An antibody directed at the glutaredoxin domain of zebrafish mitochondrial glutaredoxin-related protein 5 faced a chemically mixed surface. Nonpolar side chains lay among amides, charged groups and exposed loop backbone, and covering the former risked stripping water from the latter without compensation.

The target sequence was: QKNLEEMVKKDKVVVFMKGTPAQPMCGFSNAVVQILRMHGVDNYASYNVLDDQDVRQGIKTFSNWPTIPQVFFNGEFVGGCDILLQMHQSGDLVEELQKLGIRS

The starting antibody Fv was: VH: EVQLVESGAEVKKPGSSVKVSCKASGDVFPAYYTSWVRQAPGQGLEWMGGIFPLLDIINYAQKFQGRVTITADESTSTAYMELSSLRSEDTAVYYCAREDILAALTLENLDEIEVWGQGTTVTVSS VL: QSALTQPASVSGSLGQSVTISCTGSSSDLGDLILVSWYQQHPGKAPNLMIYDTNRISGVSNRFSGSKSGNTASLTISGLQAEDEADYYCSSEIYNFVFVFGGGTKLTVL

The predicted pose of the binder on its target:
Amino acid sequence: QKNLEEMVKKDKVVVFMKGTPAQPMCGFSNAVVQILRMHGVDNYASYNVLDDQDVRQGIKTFSNWPTIPQVFFNGEFVGGCDILLQMHQSGDLVEELQKLGIRS
Amino acid sequence: EVQLVESGAEVKKPGSSVKVSCKASGDVFPAYYTSWVRQAPGQGLEWMGGIFPLLDIINYAQKFQGRVTITADESTSTAYMELSSLRSEDTAVYYCAREDILAALTLENLDEIEVWGQGTTVTVSS
Amino acid sequence: QSALTQPASVSGSLGQSVTISCTGSSSDLGDLILVSWYQQHPGKAPNLMIYDTNRISGVSNRFSGSKSGNTASLTISGLQAEDEADYYCSSEIYNFVFVFGGGTKLTVL
Repeated sequence: QKNLEEMVKKDKVVVFMKGTPAQPMCGFSNAVVQILRMHGVDNYASYNVLDDQDVRQGIKTFSNWPTIPQVFFNGEFVGGCDILLQMHQSGDLVEELQKLGIRS
Repeated sequence: EVQLVESGAEVKKPGSSVKVSCKASGDVFPAYYTSWVRQAPGQGLEWMGGIFPLLDIINYAQKFQGRVTITADESTSTAYMELSSLRSEDTAVYYCAREDILAALTLENLDEIEVWGQGTTVTVSS
Repeated sequence: QSALTQPASVSGSLGQSVTISCTGSSSDLGDLILVSWYQQHPGKAPNLMIYDTNRISGVSNRFSGSKSGNTASLTISGLQAEDEADYYCSSEIYNFVFVFGGGTKLTVL
């Protein structure tokens, strides 16, 4: 749990996913990567939960969210694929990324 | 209550192209993935490709890469599939199908998760 | 990419149960792969029955889907004449890329 607190704060954007941004291992993880790319966010910390079962189970308990992928902004849980997709569709994601100082 | 209506049957000569349209009607919202699936007479289903306009994703099955072009016009809620260099073995029924990605992700409203068009028969006479 | 393997045909008598299998590689049908099942009657579009392991609304509870290892299974209990149709499995193998199994013809005896 303490390691997860540090992991979610490692970068302004942190993604727990199946696979990596270069090679996502499921469609939902890929969709999150694509959404971030479309907003010009190409450099963020990511954790491949397939490499560490303790992280995979721990992050679900930490965020109180049952699925992967999971996205954090400044250490705060934002959502999974469905929430990011809704934010992308609504335009709210642009505002959140501007608050982070990522989209100027 | 989304309905998909495909364009009418086509009879084509070898070497030509066909473009099939798939128009959505009813309460349509933008997080849809549209697939094209064909079925030759007496044969199984064959996925050809699909498009997710919201995310700028277009995918083609390897077998059709280079001959198929899939596009969408969001203003008319219409997807298109164009198959070029037609051969007799391209004779088939061509279906469009739409998956509601939010319904799929939330597993809510499962009765609305996927809708199919009626199919478009394309006949290529040798 | 690897094909999904289904038996070409299965049969069962009225009231019996049948199971239709769908097998593939771990990349085509493994733990991370979403598998769906479709029913198709002659002359009609395919009808989605099972999405992953979830039964679509309006589909009889006689239909159930399961997955274990690299095998997905569709079980139809209490066979009725109208269950006679072609059945297909489908996988989302990568990034909104799909593949269908070869299909299984179910005959109700």

Residues were numbered sequentially along each chain; those of the binder carry HC (heavy chain) or LC (light chain), and all others belong to the target. All structures and changes in binding were computed, and none was measured experimentally. Each design was built from and compared with the best so far, termed the reference.

## Design 1: HC 30 and 102

Following the introduction of histidine in place of HC Pro30 and tryptophan in place of HC Leu102, predicted binding was greatly reduced. The proline had rested against Gln89, and the leucine against Leu85 and Gln86. The new complex could not be modelled reliably, and the loss could not be assigned to either substitution.

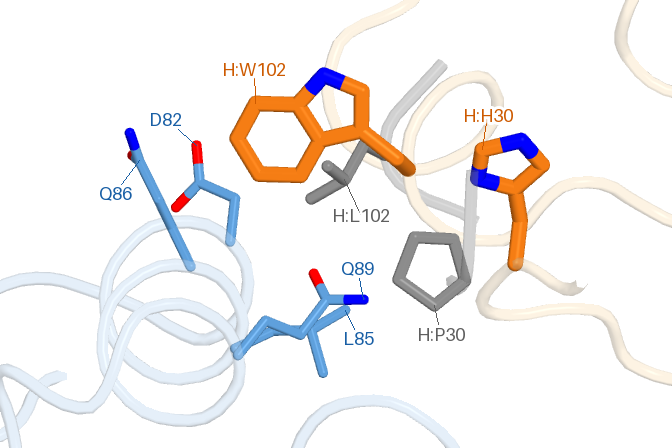
HC His30 and HC Trp102 (orange) are shown with the side chains they replaced (gray) and target Asp82, Leu85, Gln86 and Gln89 (blue). These views use one predicted model apiece and draw its polar contacts as dashes; the text follows the consensus of the predictions, so the two can differ.

## Design 2: LC 94

The binder with valine in place of LC Tyr94 was a far weaker predicted hit than the reference. This CDR-L3 tyrosine had only grazed Pro24, yet the variant had no dependable placement on the target. So slight a contact did not explain the loss.

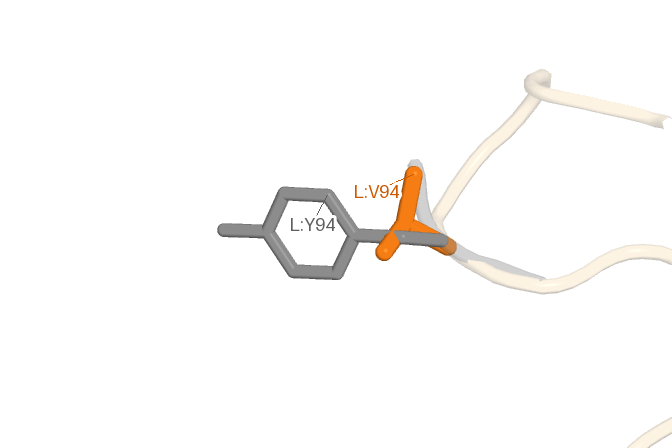
Valine in place of LC Tyr94 is shown with the old binder overlaid on the new pose and no target residue close enough to draw.

## Design 3: LC 33

For the variant with glutamate in place of LC Ile33, predicted affinity rose slightly. Neither residue made a persistent target contact from this CDR-L1 position, and a backbone hydrogen bond from HC Leu54 to His88 disappeared, leaving the gain unexplained. This design became the reference.

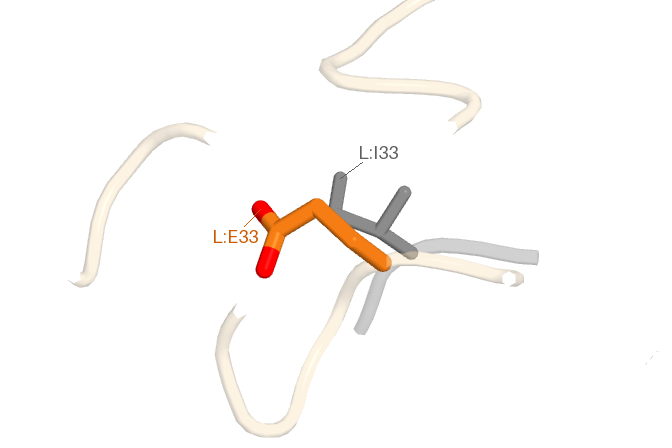
Glutamate in place of LC Ile33 is shown, with no target residue close enough to draw.

## Design 4: LC 92

With glutamine in place of LC Glu92, the modelled complex was about as tight as the reference. Both side chains only brushed Gly27, suggesting that the charge mattered little in this setting. The glutamate was retained.

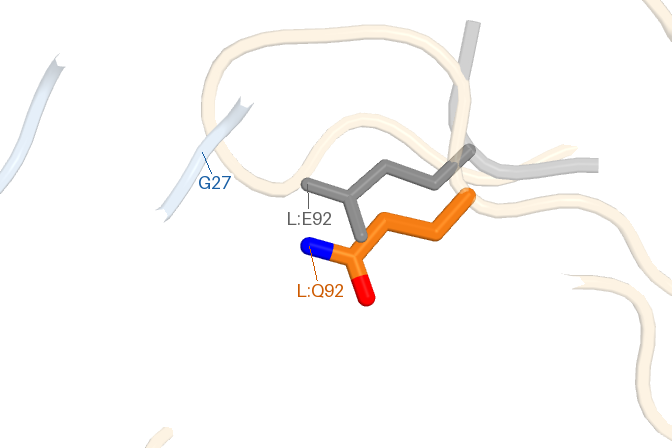
Glutamine in place of LC Glu92 is shown beside target Gly27.

## Design 5: LC 56

Proline in place of LC Ile56 was essentially neutral for predicted binding. This CDR-L2 position had no lasting contact with the target in either form, which probably explained its tolerance. The substitution was not kept.

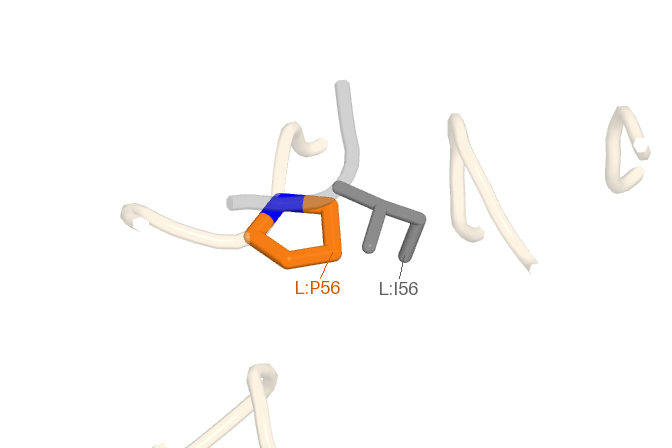
Proline in place of LC Ile56 is shown, with no target residue in drawing range.

## Design 6: HC 105

Following the introduction of methionine in place of HC Leu105, predicted binding was reduced. Methionine preserved this CDR-H3 residue's contacts with Phe28, Cys81 and Asp82 and also reached Leu85, while HC Leu102 lost Asp82. The cost of ordering a more flexible side chain may have outweighed the added contact.

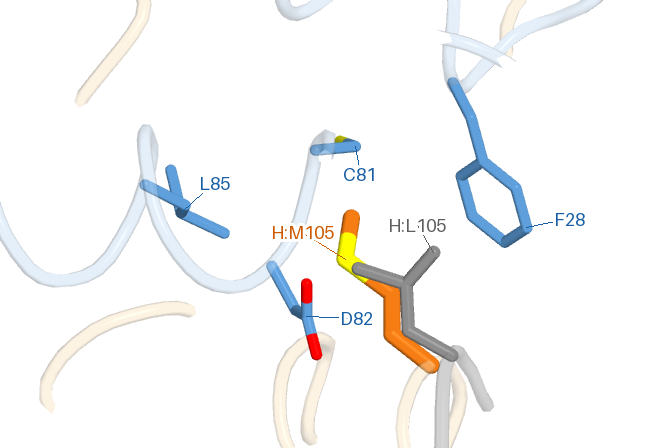
Methionine in place of HC Leu105 is shown with target Phe28, Cys81, Asp82 and Leu85.

## Design 7: LC 96

The binder with glutamine in place of LC Phe96 was predicted to be comparable to the reference, which was retained. Packing against Gly27 dwindled to a marginal touch, perhaps offset by new contacts elsewhere, including that of LC Tyr94 with Cys26.

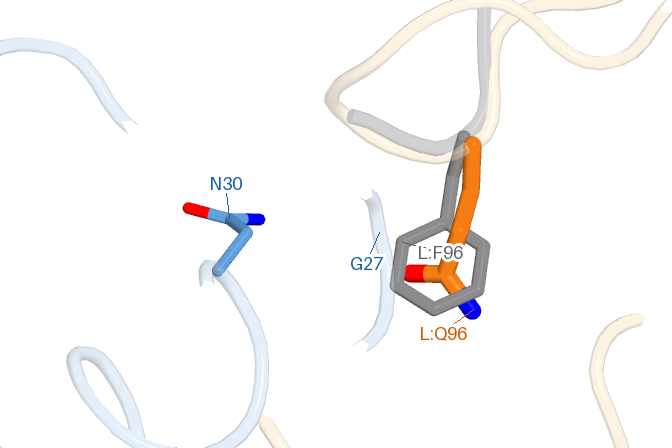
Glutamine in place of LC Phe96 is shown with target Gly27 and Asn30.

## Design 8: HC 58

For the variant with threonine in place of HC Ile58, computed affinity stayed about level. Neither side chain engaged the target consistently, so added polarity at this CDR-H2 position seemed to matter little. The reference was unchanged.

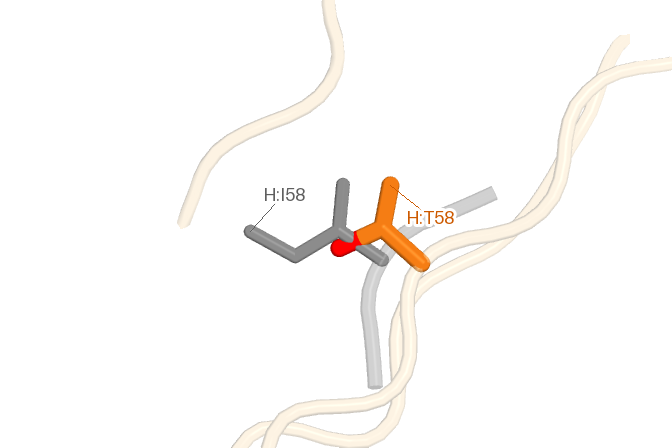
Threonine in place of HC Ile58 is shown, with no target residue near enough to include.

## Design 9: LC 96

The variant with tyrosine in place of LC Phe96 was predicted to bind about as tightly as the reference and was not adopted. Tyrosine still lay against Gly27 and added a hydrogen bond to its backbone. That bond may only have repaid the cost of removing water from the hydroxyl.

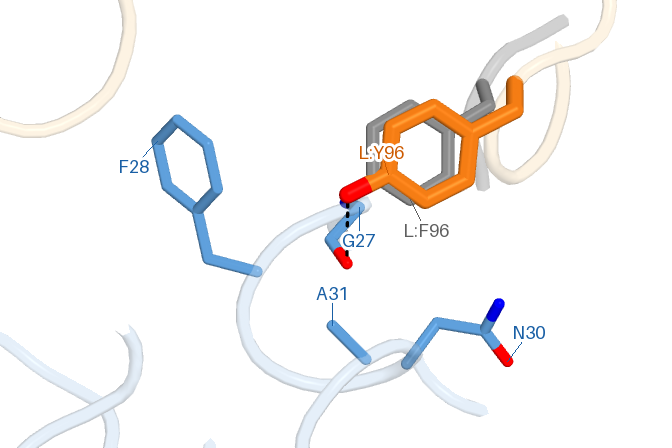
Tyrosine in place of LC Phe96 is shown with target Gly27, Phe28, Asn30 and Ala31.

## Design 10: HC 99 and LC 96

Leucine in place of HC Glu99, together with tryptophan in place of LC Phe96, helped predicted binding. The larger indole covered Phe28 as well as Gly27, whereas HC position 99 had no stable target contact before or after. The added aromatic packing was a plausible cause, but the two effects were not separated. Both substitutions were carried forward.

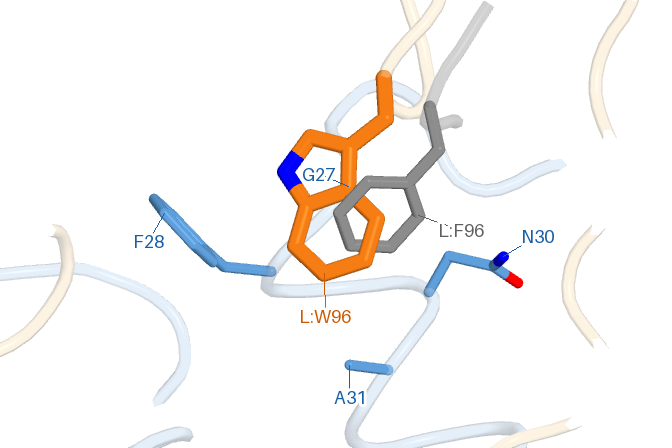
Tryptophan in place of LC Phe96 is shown with target Gly27, Phe28, Asn30 and Ala31.

## Design 11: HC 57 and LC 95

Following the introduction of threonine in place of HC Ile57 and serine in place of LC Asn95, predicted binding was reduced. Threonine exchanged packing against Gln34 for a hydrogen bond. Serine kept the interactions with Asn30, but a bond to the Met25 backbone gave way to one with the Cys26 backbone. Either smaller residue might have fitted less well.

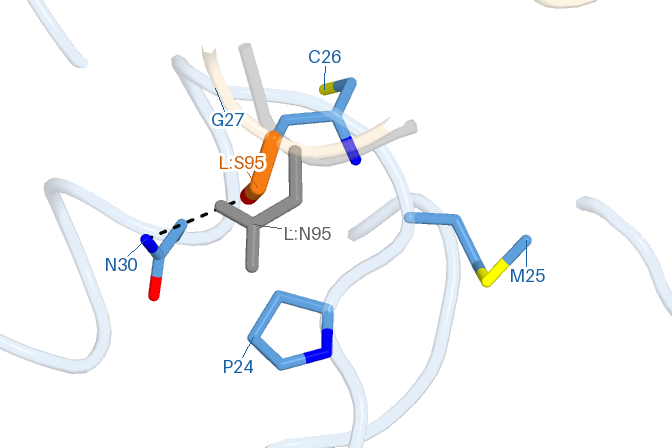
Serine in place of LC Asn95 is shown with target Pro24, Met25, Cys26, Gly27 and Asn30.

## Design 12: HC 102

The binder with tyrosine in place of HC Leu102 was a stronger predicted hit and became the reference. Tyrosine maintained the leucine's packing against Leu85, extended to Gln89, and hydrogen-bonded to both Gln89 and the Gln86 backbone. A ring with a polar tip appeared to suit this helix, where a leucine lay beside exposed amides.

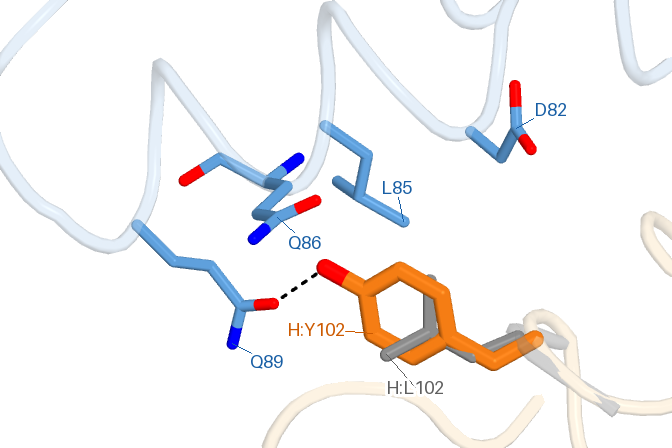
Tyrosine in place of HC Leu102 is shown with target Asp82, Leu85, Gln86 and Gln89.

## Design 13: LC 96

For the variant with leucine in place of LC Trp96, predicted affinity fell sharply. Leucine lost Phe28 and scarcely reached Gly27. LC Glu92 also lost its hold on Cys26 and Gly27, and a salt bridge that had by then formed between LC Glu33 and Lys18 disappeared. The indole may therefore have helped seat the surrounding light chain, although glutamine had been tolerated here in an earlier background.

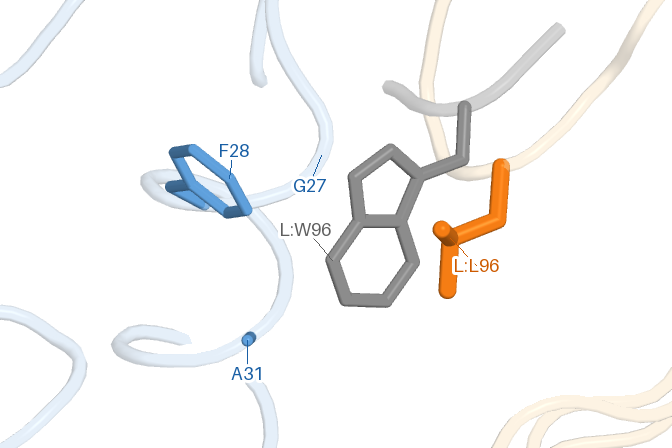
Leucine in place of LC Trp96 is shown with target Gly27, Phe28 and Ala31.

## Design 14: LC 33

With leucine in place of LC Glu33, the modelled complex was less tight than the reference. The salt bridge to Lys18 was lost, and leucine found no lasting partner. Together with glutamate's slight earlier advantage over isoleucine, this suggested a preference for negative charge here.

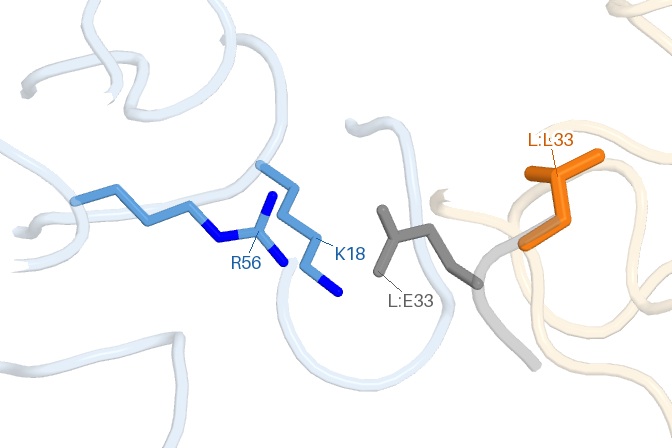
Leucine in place of LC Glu33 is shown with target Lys18 and Arg56.

## Design 15: HC 55

Phenylalanine in place of HC Leu55 severely hurt predicted binding. The CDR-H2 leucine had nestled among Ala31, Ile35, Met38 and Leu85. The ring gained Gln34 but lost Leu85, while neighbouring HC Leu54 parted from Leu85 and Gln89, and HC Ile57 from Gln34. Phenylalanine was probably too bulky for this nonpolar patch and displaced the loop.

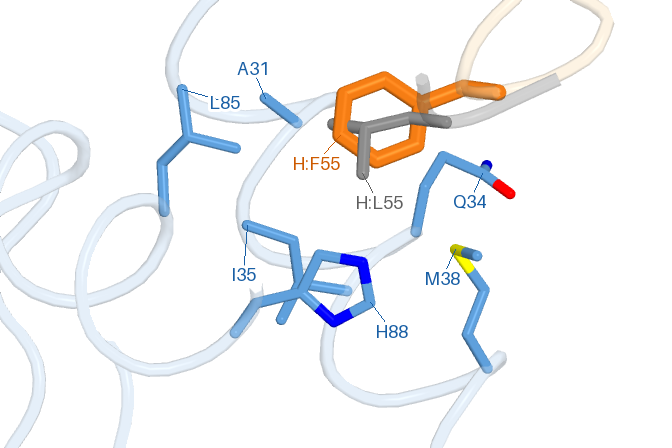
Phenylalanine in place of HC Leu55 is shown with target Ala31, Gln34, Ile35, Met38, Leu85 and His88.

## Design 16: LC 94

Following the introduction of serine in place of LC Tyr94, predicted binding was greatly reduced. Tyrosine had lain against Met25 in this reference, whereas serine made no sustained contact. Since valine had also fared badly, the position appeared to need a large or aromatic residue, although the direct contact seemed modest for such an effect.

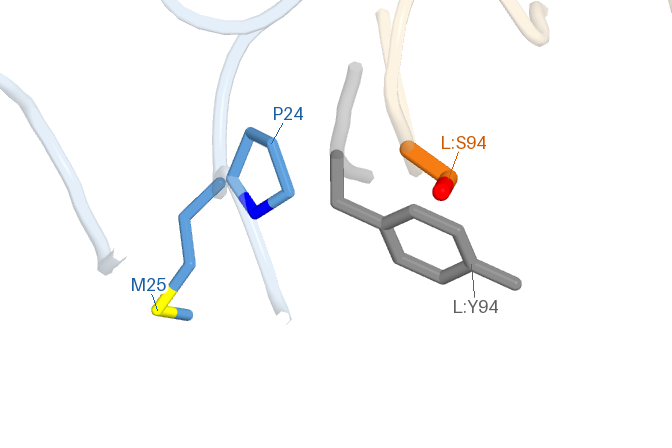
Serine in place of LC Tyr94 is shown with target Pro24 and Met25.

## Design 17: HC 105

The binder with tyrosine in place of HC Leu105 was predicted to be stronger than the reference and replaced it. Tyrosine retained Phe28, Cys81 and Asp82 and reached onward to Trp65, Thr67, Ile68, Pro69 and Gly80. It also hydrogen-bonded to Trp65, Thr67 and the Pro69 backbone. The rigid ring apparently filled space that leucine and methionine had left open, while finding partners for its hydroxyl.

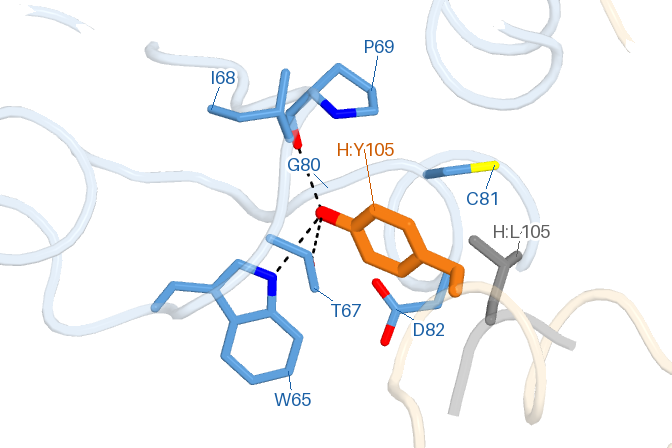
Tyrosine in place of HC Leu105 is shown with target Trp65, Thr67, Ile68, Pro69, Gly80, Cys81 and Asp82.

## Design 18: HC 105 and LC 92

For the variant with isoleucine in place of HC Tyr105 and threonine in place of LC Glu92, computed affinity fell. Isoleucine touched only Phe28, Cys81 and Asp82, forfeiting the tyrosine's hydrogen bonds. Threonine lost the glutamate's packing against Cys26 and its bond to the Gly27 backbone. Either loss, or both, could have been responsible.

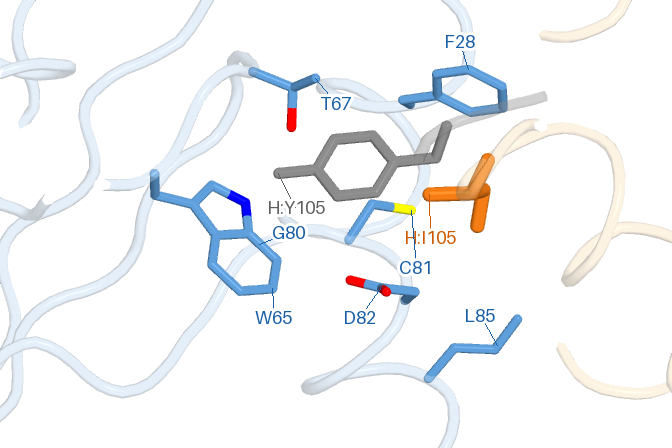
Isoleucine in place of HC Tyr105 is shown with target residues including Phe28, Trp65, Thr67, Cys81 and Asp82.

## Design 19: LC 33 and 93

With tryptophan in place of LC Glu33 and methionine in place of LC Ile93, the modelled complex was probably less tight than the reference, which was retained. Tryptophan traded salt bridges with Lys18 and Arg56 for packing against Lys18, Met25, Cys26 and Leu50. LC position 93 made no persistent contact in either form. The packing may not have repaid the lost charge pairing, although an indirect effect of methionine remained possible.

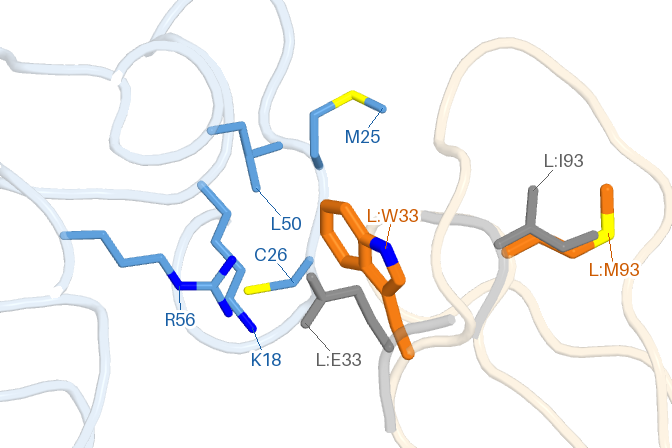
Tryptophan in place of LC Glu33 and methionine in place of LC Ile93 are shown with target Lys18, Met25, Cys26, Leu50 and Arg56.

## The final design and the preferences of the site

Design 17 was the best overall, with a confidently modelled interface and far better predicted binding than the starting antibody. It carried the substituted residues HC Leu99, HC Tyr102, HC Tyr105, LC Glu33 and LC Trp96.

Its sequence was: VH: EVQLVESGAEVKKPGSSVKVSCKASGDVFPAYYTSWVRQAPGQGLEWMGGIFPLLDIINYAQKFQGRVTITADESTSTAYMELSSLRSEDTAVYYCARLDIYAAYTLENLDEIEVWGQGTTVTVSS VL: QSALTQPASVSGSLGQSVTISCTGSSSDLGDLELVSWYQQHPGKAPNLMIYDTNRISGVSNRFSGSKSGNTASLTISGLQAEDEADYYCSSEIYNWVFVFGGGTKLTVL

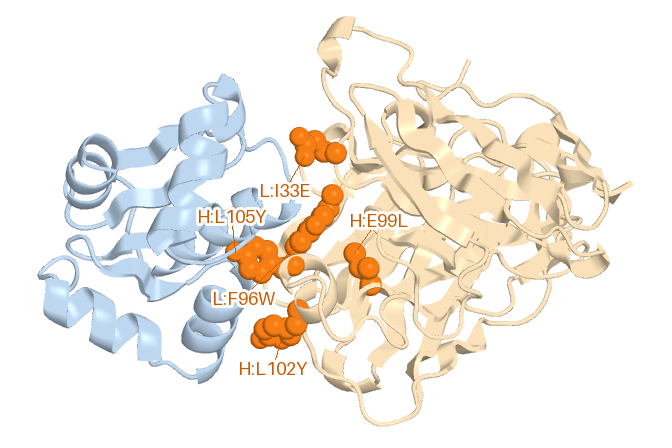
The final complex is shown with the target in pale blue, the binder in pale orange and the substituted side chains as orange spheres.

In the heavy chain, the predictions favored tyrosines that could both pack and hydrogen-bond: HC Tyr105 between Phe28, Asp82 and the loop from Trp65 to Pro69, and HC Tyr102 against Leu85 and Gln89. The nonpolar patch around Ala31, Ile35 and Leu85 suited the aliphatic HC Leu55, flanked by HC Leu54. In the light chain, they favored large aromatic residues, with LC Tyr94 on Met25 and LC Trp96 over Gly27 and Phe28, and an acidic residue at LC position 33 facing Lys18 and Arg56. LC Glu92 and LC Asn95 supplied hydrogen bonds to the backbone from Pro24 to Gly27.

The predictions disfavored smaller replacements for LC Tyr94 or LC Trp96, an aromatic ring at HC position 55, aliphatic or flexible side chains at HC position 105, and nonpolar residues at LC position 33. Added bulk or an added hydrogen bond was not sufficient in itself; larger side chains appeared to be favored where they preserved their existing packing and reached a chemically matching surface beyond it.